The starting design is a 64-residue minibinder that lays its first two helices against a mostly helical patch of its target, a carrier domain-containing protein from Desulfovibrionaceae.

Target sequence: MDSLEIMDGVRGIVADIFECDPGTLSAETRLMTDLPCESIDLLEIGARLGQTFRVPVDDEAAFLRSLRYHVSCGGDPEAVIRREYPHLPPERVKALALSLADPDAAPQLCLGDIAAYIRAALPSA

Starting design: GLNLKGYSPETQEHIELLVELYKRLRKIGSTAEELLKVAKANYGYDKDAYDFIVEYVKEEEAKQ

Predicted complex (target, then binder):
Amino acid sequence: MDSLEIMDGVRGIVADIFECDPGTLSAETRLMTDLPCESIDLLEIGARLGQTFRVPVDDEAAFLRSLRYHVSCGGDPEAVIRREYPHLPPERVKALALSLADPDAAPQLCLGDIAAYIRAALPSA
Amino acid sequence: GLNLKGYSPETQEHIELLVELYKRLRKIGSTAEELLKVAKANYGYDKDAYDFIVEYVKEEEAKQ
């Protein structure tokens, strides 16, 4: 399954739940700030991701649930993020580390992060 | 109805989320097994909430 198919599946699930046009969603869409996402929505997204892609979905990893907590525990933020979320590309890890230098930074989770998790969870060819 | 008296506020919140998730997943045709897998993965550490949702789903499925 290629990256376009993964993103199409992620967009479809999210658009259905939030009743919006999937064409308005991109890899940069911030789930927690650009959409009215609540805890129940994340649970439903996680369940539907697992069903659609036929992979086990760990919501902690897929939705970066403890990202702020891990960064706040000290040490090098980039190294911490890389260790806890190995599915994320290096450029994304650097961006997260920089954003979270601000203790008041908004939630950072985007659809691209979810797609990266699914790509890593799918069996390789 | 739900009888949530006697649970901690945190456990009540977990139960309410899992019951709502069950309703959403049943609406889209998901199986009870799929819900219980999600419940175990996300709330298995809250034994009271997990035990509740297992029994709740069992009772709801028996009403078919």

On the binder's first helix, Leu17, Glu20, Leu21 and Leu25 cover a stretch including target Ile40, Leu43 and Ala47. Binder Arg24 forms salt bridges with target Asp41 and Glu44, Ile28 leans on target Arg48, and Ser30, in the following loop, hydrogen-bonds to target Gln51. From the second helix, Val38 meets target Ala47, while Asn42 and Tyr43 meet target Leu43. All structures and binding effects here are computed, not measured.

Problem: What happens on changing binder Val38 to Ile?

Solution: Predicted binding is improved. The side chain trades target Ala47 for Leu43, and binder Asn42 gains a hydrogen bond to target Asp59. The extra carbon may fill this nonpolar patch better. This variant becomes the running best.

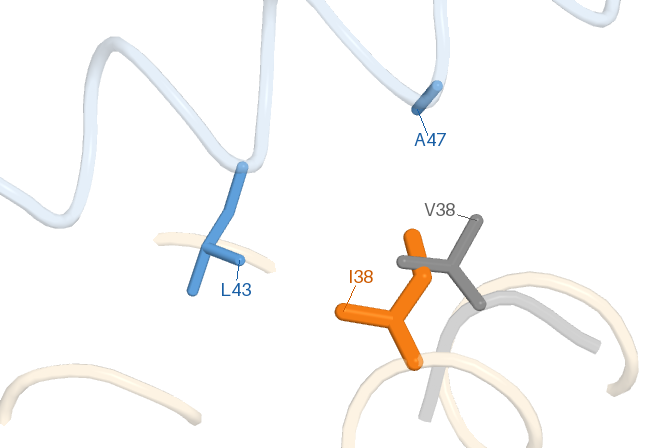
Binder Val38 to Ile near target Leu43 and Ala47, with the old side chain gray, the new one orange and target residues blue. The close-ups each come from a single predicted structure, whose polar contacts are dashed; some don't hold up in repeat predictions, and the text doesn't count them.

Problem: What about binder Ile28 to Gln, Asn42 to Gln and Glu55 to Ala?

Solution: Predicted binding is sharply reduced. The binder cannot be placed reliably, so there are no new contacts to explain why.

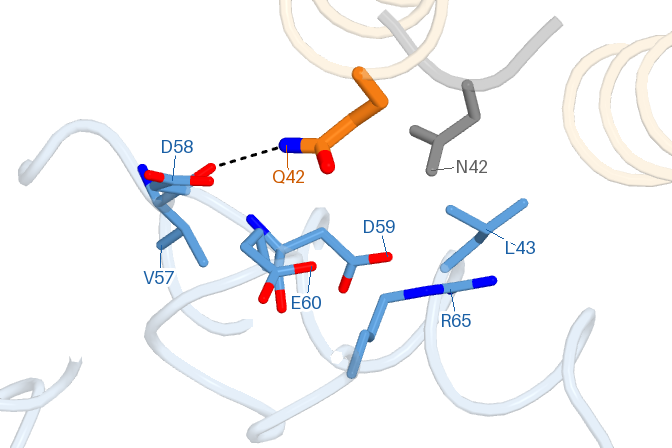
Binder Asn42 to Gln near target Leu43, Asp59 and Arg65.

Problem: How does binder Asn42 to Gln fare alone?

Solution: The modelled interface deteriorates. The longer amide still reaches target Leu43 and Asp59 but loses the hydrogen bond to target Arg65, which may be the cost.

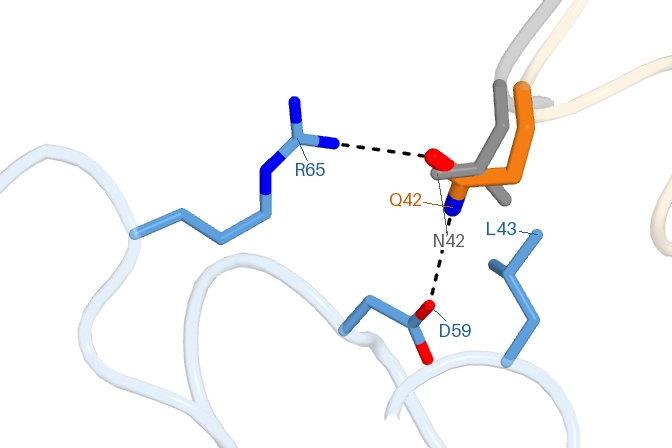
Binder Asn42 to Gln with target Leu43, Asp59 and Arg65.

Problem: What if binder Leu35 to Phe and Ala41 to Glu accompany Asn42 to Gln?

Solution: Predicted binding is greatly improved. The binder shifts, and Gln42 lies against target Pro56 and Val57, hydrogen-bonding to the backbone of target Gly46 and Val57. Binder Leu21 also gains target Ala47. Binder Phe35 has no steady target contact and Glu41 only grazes target Pro56, but they may favor a placement where glutamine's reach is useful. All three replacements join Ile38 in the running best.

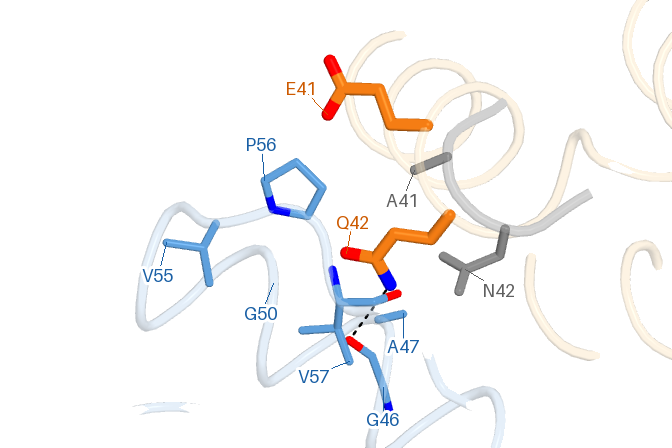
Binder Asn42 to Gln and Ala41 to Glu near target Gly46, Pro56 and Val57, with the old binder overlaid on the new pose.

Problem: What follows from binder Val19 to Ile, Glu20 to Lys and Ser30 to Ile?

Solution: The modelled interface deteriorates markedly. Ile30 meets target Ala47 in a shifted pose, lacking the hydroxyl that bonded to target Gln51. Lys20 still touches target Ile40, and Ile19 makes no steady contact. The lost bond is a plausible cause, though it is not isolated.

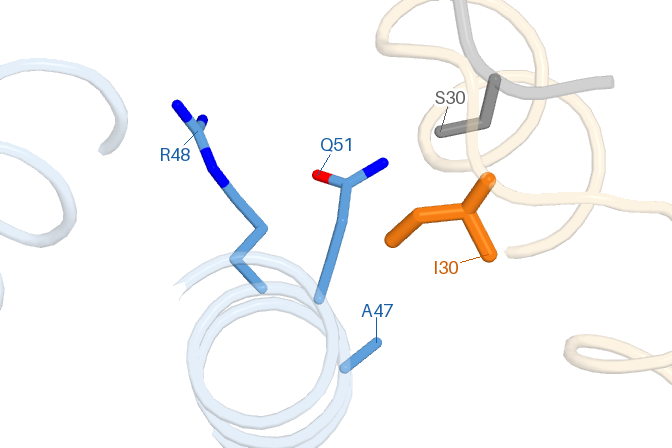
Binder Ser30 to Ile near target Ala47, Arg48 and Gln51.

Problem: What does changing binder Tyr43 to Trp do?

Solution: It is expected to reduce affinity substantially. Both rings rest on target Leu43, but tyrosine's hydrogen bonds to the backbone of target Leu43 and Ala47 disappear, as does binder Gln42's bond to target Gly46. The site seems to need a well-placed hydroxyl as well as a ring.

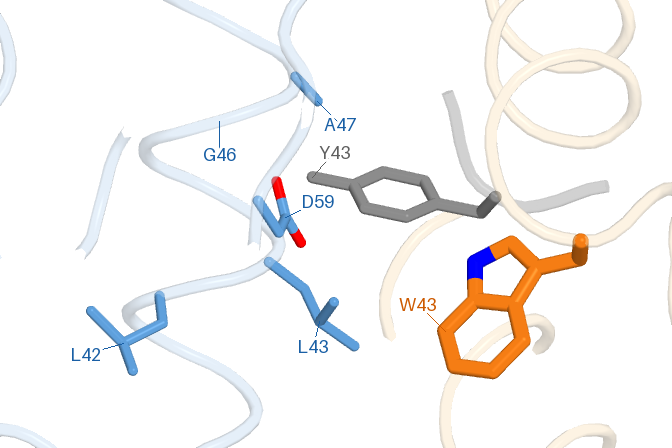
Binder Tyr43 to Trp near target Leu43, Gly46 and Ala47.

Problem: How about binder Arg24 to Leu, Leu25 to Lys and Ile38 to Val?

Solution: Predicted binding falls steeply. No dependable placement emerges, so any explanation is inference. Leucine cannot form arginine's salt bridges to target Asp41 and Glu44, and lysine brings a charge to where Leu25 covered nonpolar target Ala47.

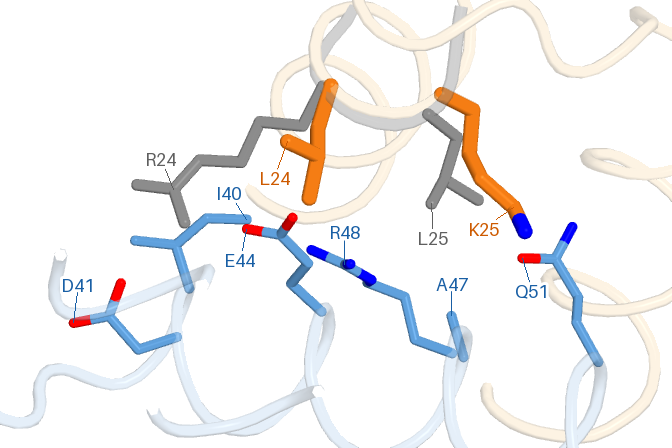
Binder Arg24 to Leu and Leu25 to Lys, overlaid on the earlier pose, near target Asp41, Glu44 and Ala47.

Problem: What comes of binder Glu34 to Asp, Ile38 to Val and Gln42 to Asn?

Solution: The modelled interface is much poorer. Each side chain is a carbon smaller. Asp34 still skims target Gln51, but Val38 loses it, and Asn42 gives up the backbone bonds to sit on target Leu43. Lost reach probably contributes.

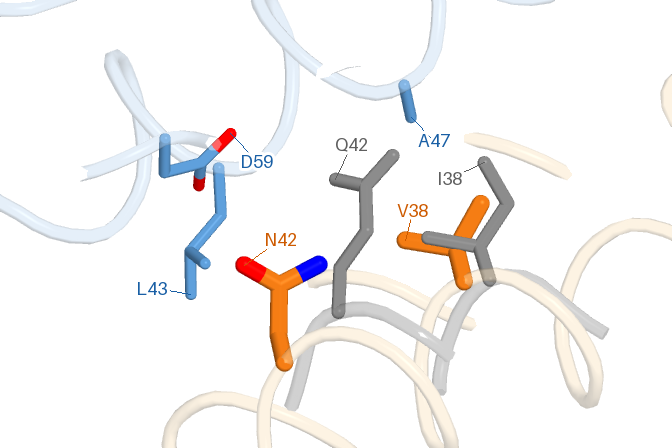
Binder Gln42 to Asn and Ile38 to Val near target Leu43, Ala47 and Asp59, with the old binder overlaid on the new pose.

Problem: What is the effect of binder Ile28 to Lys?

Solution: A large drop in affinity is expected. Lysine gains a salt bridge with target Asp16 but puts positive charge near target Arg48, where isoleucine rested. Repulsion, along with binder Gln42's lost contacts to target Gly46 and Pro56, may outweigh the new pairing.

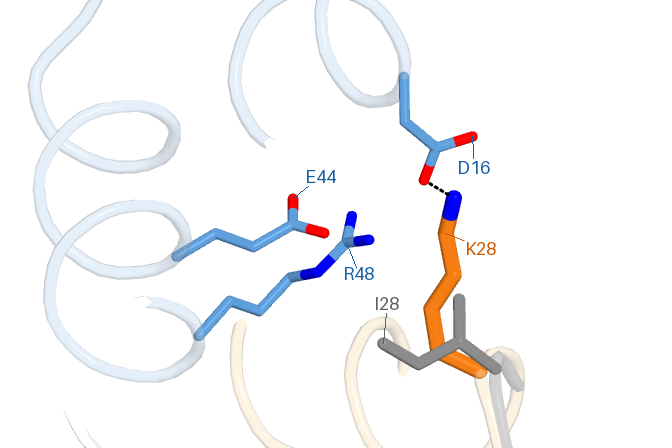
Binder Ile28 to Lys near target Asp16, Glu44 and Arg48.

Problem: What if the only replacement is binder Gln42 to Asn?

Solution: Predicted binding is reduced. The binder shifts, and asparagine meets target Leu43 and Arg65 instead of bonding to the backbone of target Gly46 and Val57. Asparagine was preferred before Phe35 and Glu41 entered the binder, so glutamine's advantage appears to depend on one or both.

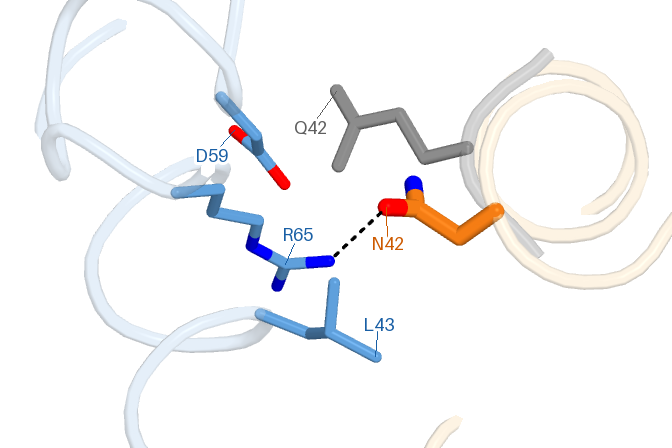
Binder Gln42 to Asn near target Leu43, Asp59 and Arg65, with the old binder overlaid on the new pose.

Problem: How do binder Glu16 to Leu, Ile28 to Met and Lys58 to Arg fare together?

Solution: The modelled interface deteriorates badly. Met28 still lies against target Arg48, and the other two positions have no steady target contact before or after. Binder Leu17, Leu21 and Gln42 lose interactions, but the contacts do not reveal which replacement is responsible.

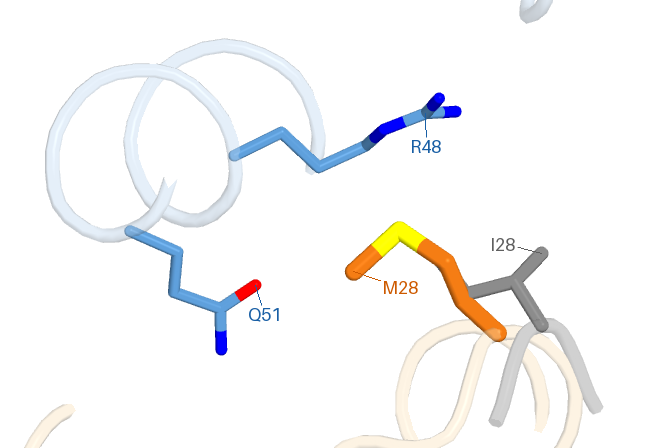
Binder Ile28 to Met near target Arg48 and Gln51.

Problem: What about binder Ile28 to Val, Ser30 to Ala and Glu41 to Leu?

Solution: Predicted binding is greatly reduced. Val28 hardly reaches target Arg48, and Ala30 loses the bond to target Gln51. Leu41 settles on target Pro56, perhaps displacing binder Gln42, which loses that contact and its bond to target Gly46. Any of these could matter.

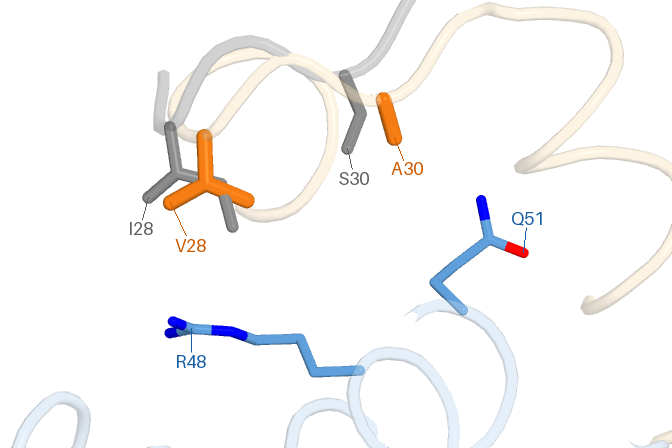
Binder Ile28 to Val and Ser30 to Ala near target Arg48 and Gln51.

Problem: What happens with binder Glu20 to Met?

Solution: Predicted binding is essentially unchanged. Either side chain lies against target Ile40, suggesting that this contact relies on the carbon chain more than the charge. The running best keeps Glu20.

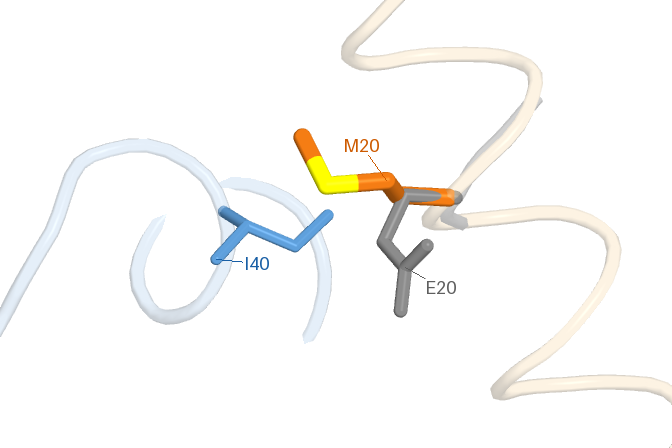
Binder Glu20 to Met beside target Ile40.

Problem: How does binder Gln42 to Ala turn out?

Solution: It is expected to reduce affinity. Alanine touches target Leu43 in a shifted pose and has no side-chain amide to bond with the backbone of target Gly46 and Val57, which likely explains the loss.

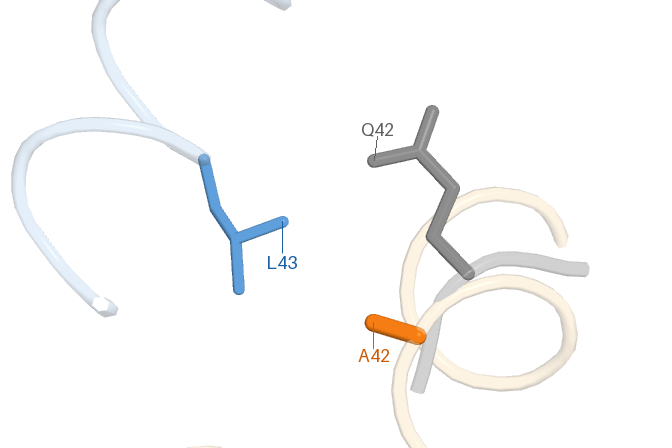
Binder Gln42 to Ala beside target Leu43, with the old binder overlaid on the new pose.

Problem: What does binder Lys5 to Ser do?

Solution: Predicted binding stays about level. This loop position has no steady target contact with either side chain, and the running best keeps Lys5.

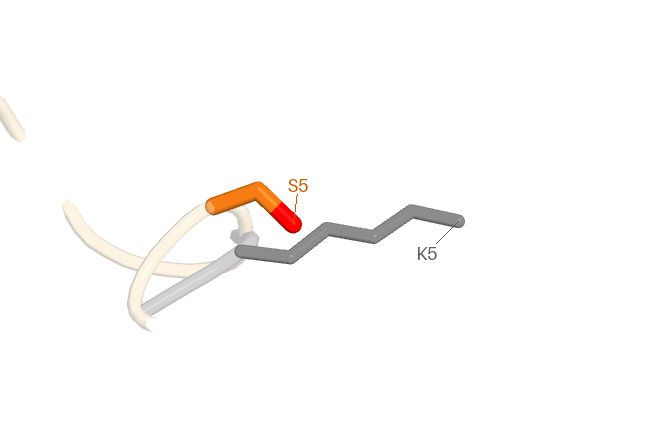
Binder Lys5 to Ser, with no target residue close enough to draw.

Problem: What comes of binder Tyr43 to Lys?

Solution: The modelled interface deteriorates severely. Lysine turns to target Asp58 and Glu60, forming a salt bridge with the former. As with tryptophan, tyrosine's backbone bonds vanish and binder Gln42 loses contacts, and the charge pair apparently cannot compensate.

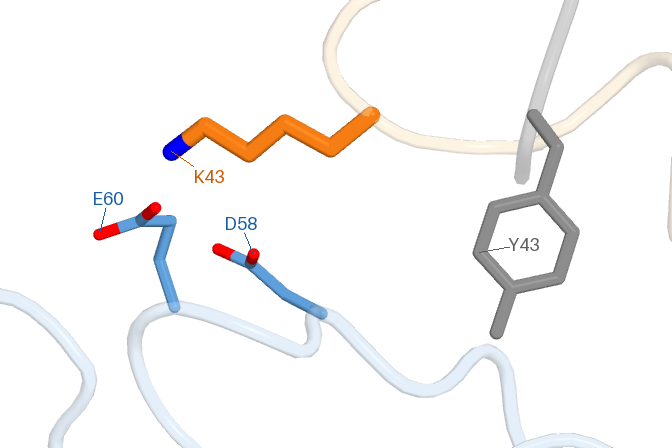
Binder Tyr43 to Lys near target Asp58 and Glu60, with the old binder overlaid on the new pose.

Problem: What is the effect of binder Glu41 to Lys?

Solution: Predicted binding is reduced. Where glutamate only brushed target Pro56, lysine forms salt bridges with target Asp58 and Asp59. The pose shifts, and binder Leu21 loses target Glu44 and Ala47. The new attraction may draw the binder away from a better fit.

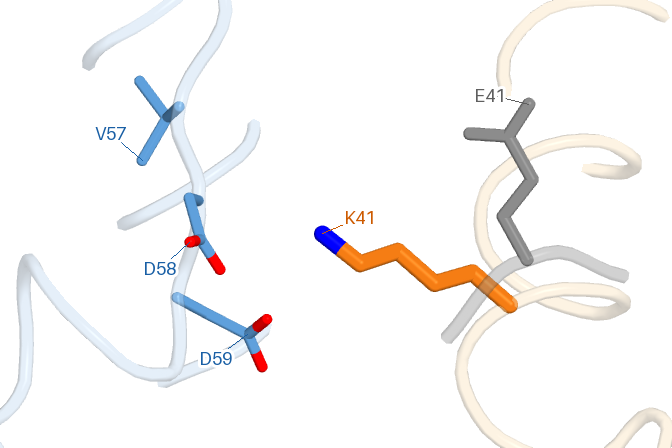
Binder Glu41 to Lys near target Val57, Asp58 and Asp59, with the old binder overlaid on the new pose.

The best design overall carries Leu35 to Phe, Val38 to Ile, Ala41 to Glu and Asn42 to Gln. Its interface is confidently modelled, and its predicted binding is far better than the starting design's.

Final design: GLNLKGYSPETQEHIELLVELYKRLRKIGSTAEEFLKIAKEQYGYDKDAYDFIVEYVKEEEAKQ

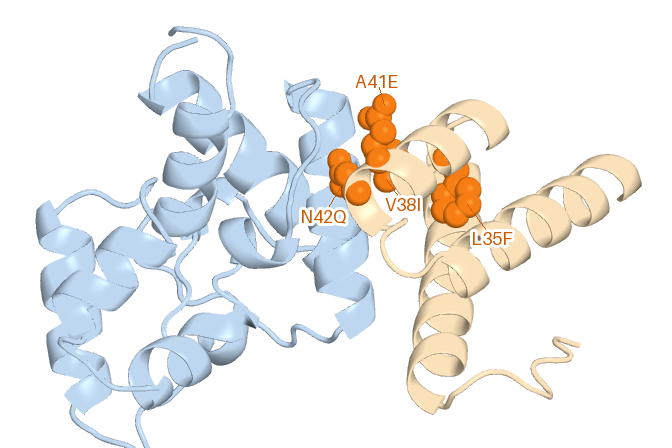
The final complex, with the target pale blue, the binder pale orange and side chains that differ from the start as orange spheres.

For this target, the predictions favor a nonpolar center, with binder Leu17, Leu21, Leu25 and Ile38 covering target Ile40, Leu43 and Ala47, and Ile28 against target Arg48. They favor binder Tyr43 and Gln42 for hydrogen bonds to the target's backbone, the glutamine in the company of Phe35 and Glu41. Binder Arg24, paired with target Asp41 and Glu44, and Ser30, bonded to target Gln51, also look worth keeping, though neither was changed alone. Binder positions 5 and 20 tolerate serine and methionine respectively.

The predictions disfavor shortening binder Gln42 in this setting, swapping Tyr43 for tryptophan, or placing lysine at binder positions 28, 41 or 43, where each new salt bridge comes with lost contacts elsewhere.